The surface covered by this antibody Fv was a stretch of strands and connecting loops, with a helical residue at its edge, on chloroplastic translation initiation factor IF-1. The structures were predictions, and every change in binding was computed from them rather than measured.

Target: MKKQNLIDMEGIVTESPPNAMFRVCLDNGCQVPTHISGKIRRNYVRILPGDRVKVELSPYDLTKGRITYRFRNKRTSGTQQ

Starting Fv: VH: EVQLVQSGAEVKKPGASVKVSCKASGYTVTDHPTHWVRQAPGQGLEWMGRIRFDSGGTNYAQKFQGRVTMTRDTSISTAYMELSRLRSDDTAVYYCARDGFDYWGQGTLVTVSS VL: QSVLTQPPSVSEAPRQRVTISCSGSSSNFENQIVHWYQQLPGKAPKLLIYYNSYRDAGVSDRFSGSKSGTSASLAISGLQSEDEADYYCAAQSFFSPRVVFGGGTKLTVL

Structure prediction before any mutation:
Amino acid sequence: MKKQNLIDMEGIVTESPPNAMFRVCLDNGCQVPTHISGKIRRNYVRILPGDRVKVELSPYDLTKGRITYRFRNKRTSGTQQ
Amino acid sequence: EVQLVQSGAEVKKPGASVKVSCKASGYTVTDHPTHWVRQAPGQGLEWMGRIRFDSGGTNYAQKFQGRVTMTRDTSISTAYMELSRLRSDDTAVYYCARDGFDYWGQGTLVTVSS
Amino acid sequence: QSVLTQPPSVSEAPRQRVTISCSGSSSNFENQIVHWYQQLPGKAPKLLIYYNSYRDAGVSDRFSGSKSGTSASLAISGLQSEDEADYYCAAQSFFSPRVVFGGGTKLTVL
Repeated sequence: MKKQNLIDMEGIVTESPPNAMFRVCLDNGCQVPTHISGKIRRNYVRILPGDRVKVELSPYDLTKGRITYRFRNKRTSGTQQ
Repeated sequence: EVQLVQSGAEVKKPGASVKVSCKASGYTVTDHPTHWVRQAPGQGLEWMGRIRFDSGGTNYAQKFQGRVTMTRDTSISTAYMELSRLRSDDTAVYYCARDGFDYWGQGTLVTVSS
Repeated sequence: QSVLTQPPSVSEAPRQRVTISCSGSSSNFENQIVHWYQQLPGKAPKLLIYYNSYRDAGVSDRFSGSKSGTSASLAISGLQSEDEADYYCAAQSFFSPRVVFGGGTKLTVL
């Protein structure tokens, strides 16, 4: 794959500490430190604990994930059987 | 506050089954799968499996495949782990934990003795 | 089968620093994420460190985690008697809900 072989995963925000680093528990169970994307910031989207988010991860830079999307209905994909 | 509260200690004979419950509060259970981990006396932690509340989907450790059944009742925020055909080496403390392992239940001692 | 190797025990004097190692037996340990847990006698495990090096909320900055290629370490500085416990590493990949625990390390503060 090219250098943009990014991994998109979903998870639930568990913490929103003062430094704008959001803790997300991904659906695979991995807790990941994340920051918000420019798109999230530009659209004034607030990220709160309990929100379901999409997280972008780079296998070449595992220091943090990046929140790229907040699902409006936090039960849409996680609550269906 | 997030809590996981487990059912009380059990004493079983070999060949029996045990079902341990784990009631969650303080969070939306459909957002956080539940894991089960056991610890034999004087031994380390051993992952048994995970169940999702949203789908009921399970993933079991190979060692327990065929003997473990994990279920849930979303309406009462409770997960269950049932282990069948018990042997004496199944004597352990059984823990539930929320996905991410940031919160654990208090543990349930299951003793298997004749 | 995957195994995480930890020393069975470590000991150190009060106010000193100790490290606890964790190494994987599988060739793909470099791609796994390591977490650390403290288990006080008679208690459930408590999350200390997630994602190699990030402290859980409320965990003292005396605890730090690190990971390089083939191994991970938990360091505890300013040792106190309350730190006597068993310490477990755990490894997880992005592609599976499965978790592998290390064998545990008993810490004694002399």

Numbering is sequential along each chain. Binder residues are marked heavy or light, and all others belong to the target. The reference, meaning the best design so far, began as the starting Fv, which the model could not place confidently.

## Candidate 1

Modeling suggested that, with D to S at heavy position 31 and F to S at light position 94, the binder lost affinity. Neither version had a reliable pose, so contacts could not explain the drop.

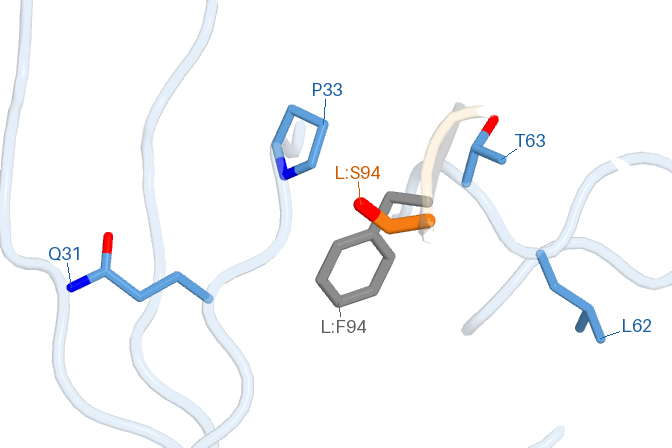
Light F94 to S near target Q31, P33, L62 and T63, with the old binder laid onto the new pose (old side chain gray, new orange, target blue). Dashes in these pictures mark polar contacts in a single prediction; the discussion ignores those that don't recur across predictions.

## Candidate 2

With D to Q at heavy position 99 and A to K at light position 57, predicted binding rose, giving a new reference. A pose emerged in which heavy Q99, in CDR-H3, packed against C25 and G29 and hydrogen-bonded to the backbone of L26 and D27. Light K57, in CDR-L2, lay against E15. A neutral amide plausibly suited backbone near an acidic residue better than aspartate had, though either substitution could have contributed.

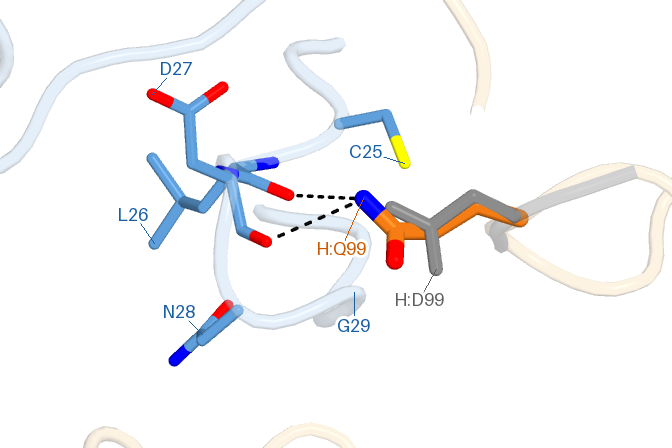
Heavy D99 to Q beside target C25 through G29.

## Candidate 3

The computed outcome of N to Y at light position 31 and Y to S at light position 50 was a greatly destabilized complex. Light N31 had only grazed L62, whereas light Y50, a framework residue, had rested on R23 and Q31. The pose became uncertain, perhaps because serine could not replace that broad ring.

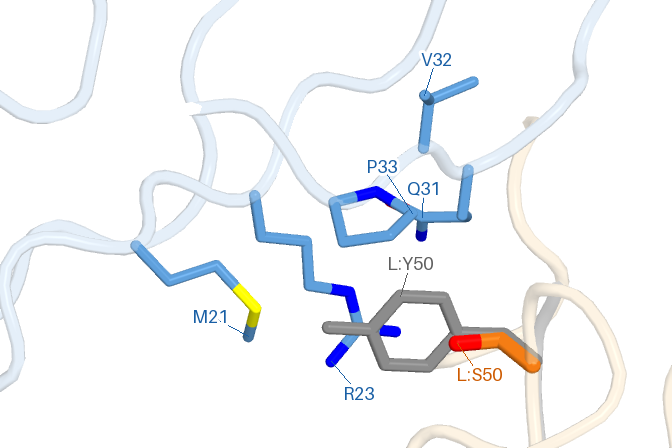
Light Y50 to S, laid onto the earlier pose, near target R23 and Q31.

## Candidate 4

Substituting D to W at heavy position 31 and Q to Y at heavy position 99 weakened predicted binding. Heavy D31 had packed against I12, and heavy Q99 had gripped the L26 and D27 backbone. No dependable pose remained, and either large ring may have been hard to accommodate.

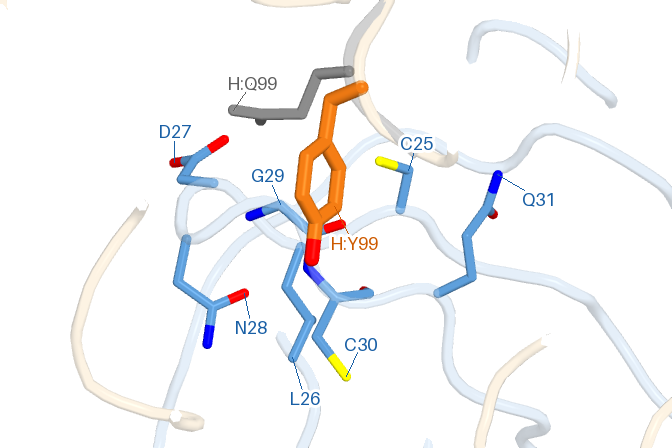
Heavy Q99 to Y, laid onto the earlier pose, beside target C25 through Q31.

## Candidate 5

With R to K at heavy position 98 and I to L at light position 33, binding was expected to be reduced. Heavy R98 had brushed T14, and light I33 had sat against C30. Both substitutions were conservative, and these contacts did not explain why the pose became unreliable.

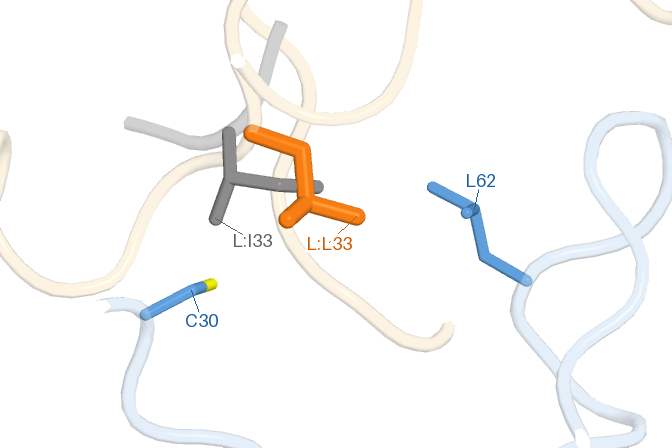
Light I33 to L near target C30 and L62.

## Candidate 6

The predicted outcome for Y to N at light position 50 and D to E at light position 56, against the reference, was a large loss. Light D56 had formed a salt bridge with R23 while sitting near the like-charged E15. Lengthening it may have upset that balance just as the light Y50 ring left R23 and Q31. The model found no convincing placement.

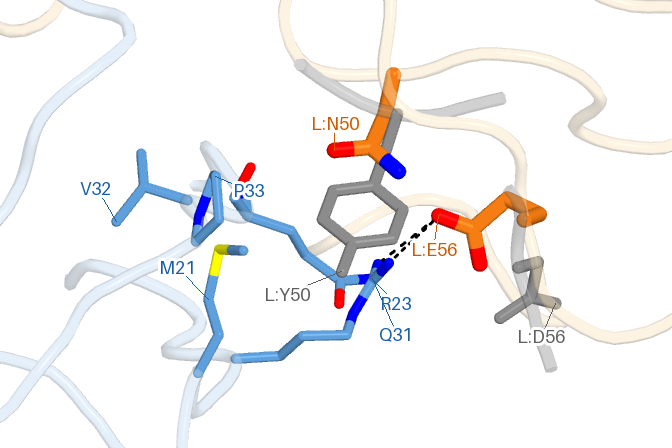
Light Y50 to N and D56 to E near target R23 and Q31.

## Candidate 7

Modeling suggested that, with T to L at heavy position 28 and R to G at heavy position 52, the binder gained affinity, and this became the reference. Heavy L28 just reached K74, where threonine had made no steady contact, while glycine gave up the arginine's faint touch on D27. Elsewhere, heavy F53 now packed against D27, light N31 against Y60 and light I33 against L62. The gain may have come from this resettling.

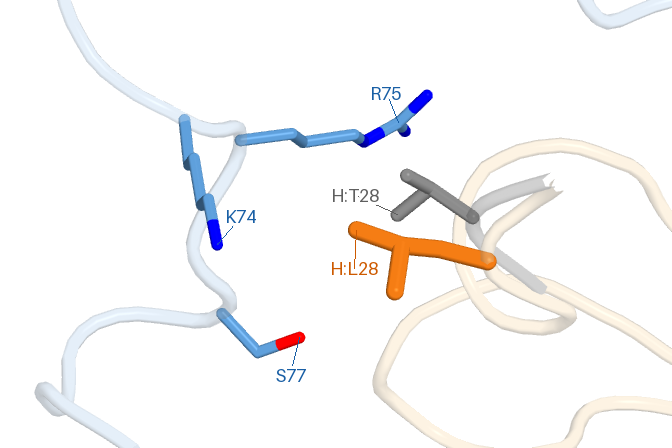
Heavy T28 to L near target K74, R75 and S77.

## Candidate 8

With G to Y at heavy position 100 and Y to I at light position 50, predicted binding fell sharply. Both original residues had met Q31, heavy G100 through a backbone hydrogen bond and light Y50 through packing. The pose lost definition, possibly from crowding at one position and lost aromatic surface at the other.

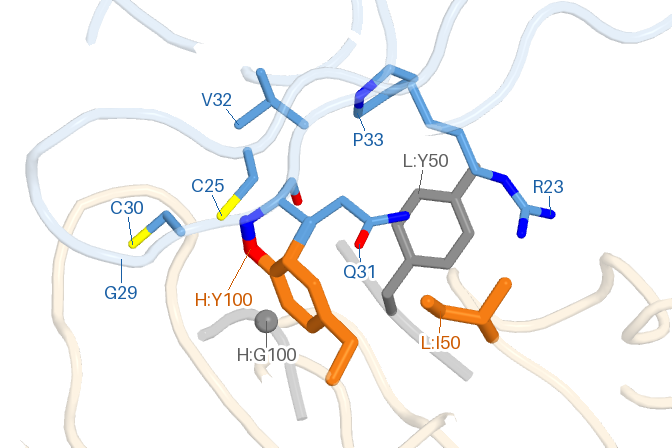
Heavy G100 to Y and light Y50 to I around target R23 and Q31.

## Candidate 9

The modeled result of D to S at heavy position 54 and Y to F at light position 54 was a less stable complex. Serine lost the aspartate's contact with T76 and its hydrogen bond to the S77 backbone. Phenylalanine kept P33 but lost M21 and K64, suggesting a role for the tyrosine hydroxyl. Light F95 picked up I7, but light N31 left Y60, light F94 left C30, and light Y51 lost its hydrogen bond to the T63 backbone.

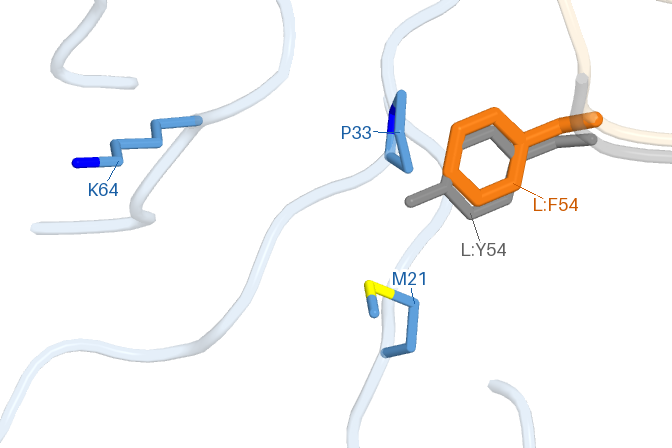
Light Y54 to F near target M21, P33 and K64.

## Candidate 10

Substituting Q to K at heavy position 99 and Y to D at light position 50 greatly weakened predicted binding. No reliable pose survived. Lysine may have been a poor match for the amide's backbone hydrogen bonding, while aspartate, though opposite in charge to R23, offered little packing surface.

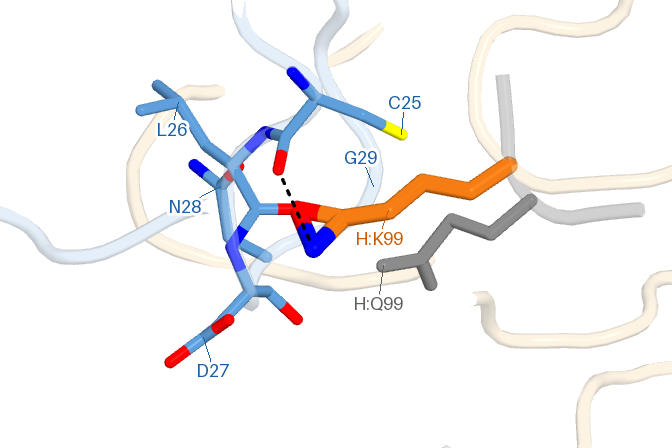
Heavy Q99 to K beside target C25 through G29.

## Candidate 11

With L to W at heavy position 28 and I to W at light position 33, binding was expected to be much reduced. Heavy L28 had only skimmed K74, but light I33 had nestled against C30 and L62, where an indole may not have fitted. The variant could not be placed confidently.

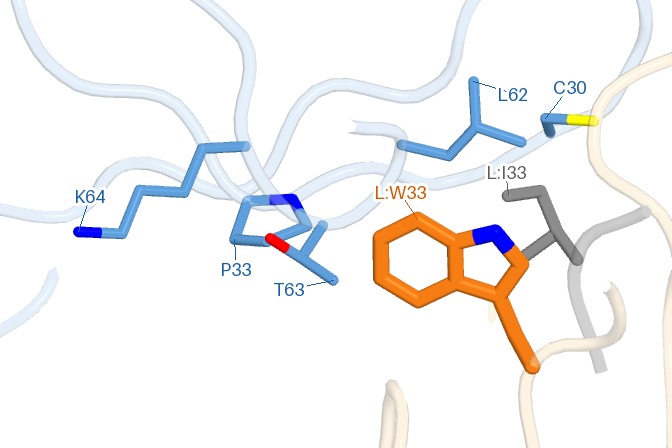
Light I33 to W near target C30, P33 and L62.

## Candidate 12

For F to L at heavy position 53 and F to V at light position 95, the computed result was a heavy loss against the reference. The rings had covered D27 and P59, respectively, and the pose was uncertain without them. Aromatic faces often pack well on proline, which valine may not have matched.

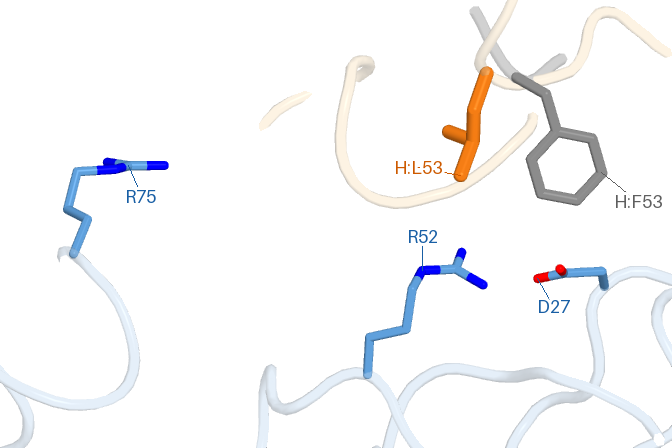
Heavy F53 to L near target D27, R52 and R75.

## Candidate 13

Modeling suggested that, with S to T at heavy position 55 and S to E at light position 96, the binder lost affinity. Threonine added glancing contacts with Q80 and Q81, and glutamate brushed N28 as serine had. The cost seemed indirect: light N31 left Y60, light I33 left L62, and light Y51 traded its hydrogen bond to the T63 backbone for packing.

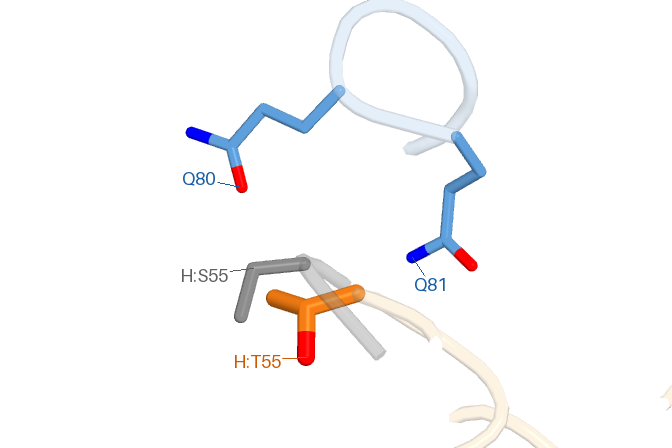
Heavy S55 to T near target Q80 and Q81.

## Candidate 14

With G to H at heavy position 100 and Q to Y at light position 32, predicted binding dropped steeply. Light Q32 had scarcely met L62, while heavy G100 had hydrogen-bonded to Q31. As in candidate 8, the pose became unreliable, consistent with little room for a ring at heavy 100.

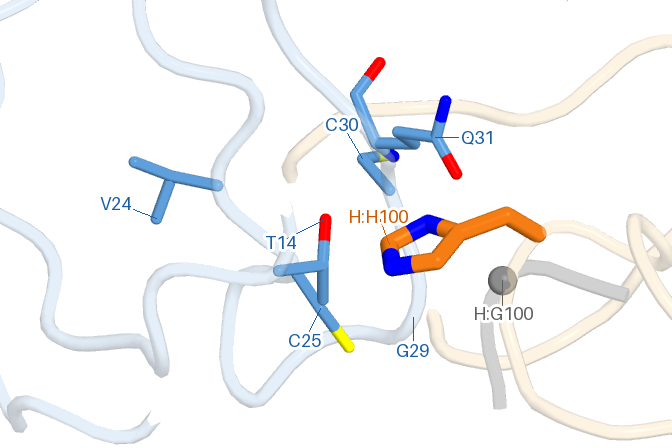
Heavy G100 to H near target C25, G29, C30 and Q31.

## Candidate 15

The predicted effect of L to Y at heavy position 28 and F to I at light position 95 was to destabilize the complex. Tyrosine packed against R75 where leucine had skimmed K74, but isoleucine left P59 and only grazed N28. The light-chain contacts with Y60, L62 and T63 shifted as in candidate 13. Those losses may have outweighed the new packing.

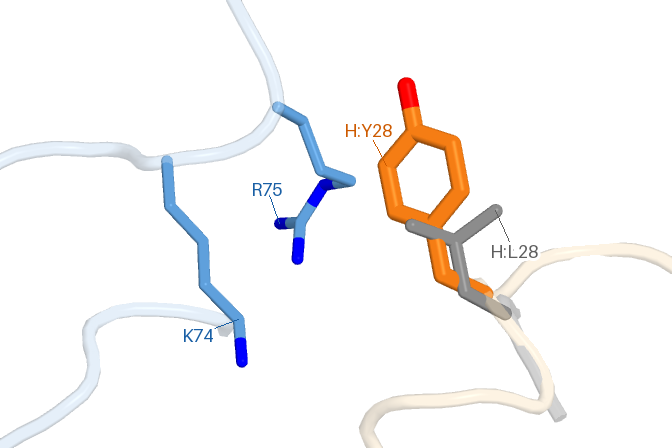
Heavy L28 to Y near target K74 and R75.

## Candidate 16

Substituting H to F at heavy position 32 and H to V at light position 35 greatly strengthened predicted binding, making this the reference. In CDR-H1, heavy H32 had packed only against I12, whereas phenylalanine also reached T14 and C25. Light V35 gave up a marginal contact with Q31, light I33 left L62, and light Q92 lost a hydrogen bond to the N28 backbone. A nonpolar ring plausibly suited this largely hydrophobic strand patch, though neither substitution was tested alone.

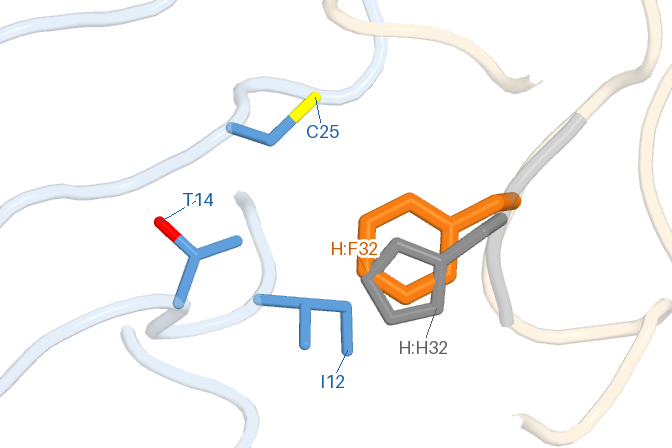
Heavy H32 to F near target I12, T14 and C25.

## What the predictions favored

Candidate 16 was the best overall, combining the substitutions from candidates 2, 7 and 16. Its predicted binding was far better than the start's, with a moderately confident interface.

Final Fv: VH: EVQLVQSGAEVKKPGASVKVSCKASGYLVTDFPTHWVRQAPGQGLEWMGRIGFDSGGTNYAQKFQGRVTMTRDTSISTAYMELSRLRSDDTAVYYCARQGFDYWGQGTLVTVSS VL: QSVLTQPPSVSEAPRQRVTISCSGSSSNFENQIVVWYQQLPGKAPKLLIYYNSYRDKGVSDRFSGSKSGTSASLAISGLQSEDEADYYCAAQSFFSPRVVFGGGTKLTVL

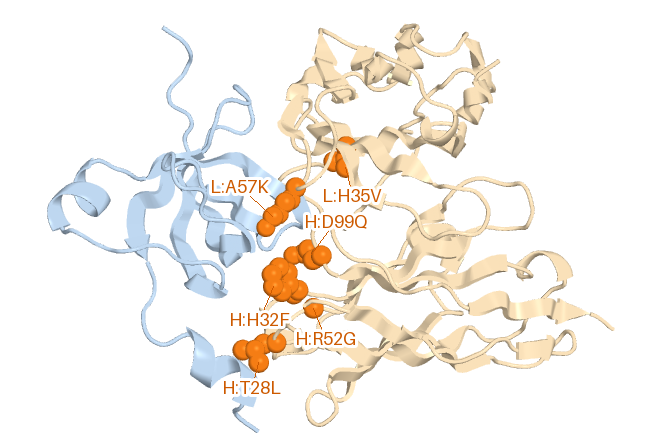
The final complex, target pale blue and binder pale orange, with side chains that differ from the start as orange spheres.

Because substitutions came in pairs, preferences at single positions remained inferences. On the heavy chain, the predictions favored a nonpolar ring at 32 over I12, T14 and C25, a neutral amide at 99 for the L26 and D27 backbone, and glycine at 100 beside Q31. Heavy R50 also hydrogen-bonded to the D27 backbone, and heavy L28 ended against R75.

On the light chain, they favored aromatics: light Y50 on R23 and Q31, light Y51 on V32, P33, L62 and T63, and light Y54 on M21, P33 and K64. Light F94 covered M9, L26, C30, L57, P59 and L62, with light F95 also on P59. Light I33 supplied compact packing on C30, and light D56 a salt bridge to R23.

The predictions argued against rings at heavy 99, heavy 100 or light 33, and against replacing light F95 with a smaller branched residue. Above all, they favored keeping light Y50, since every candidate that replaced it suffered a large predicted loss.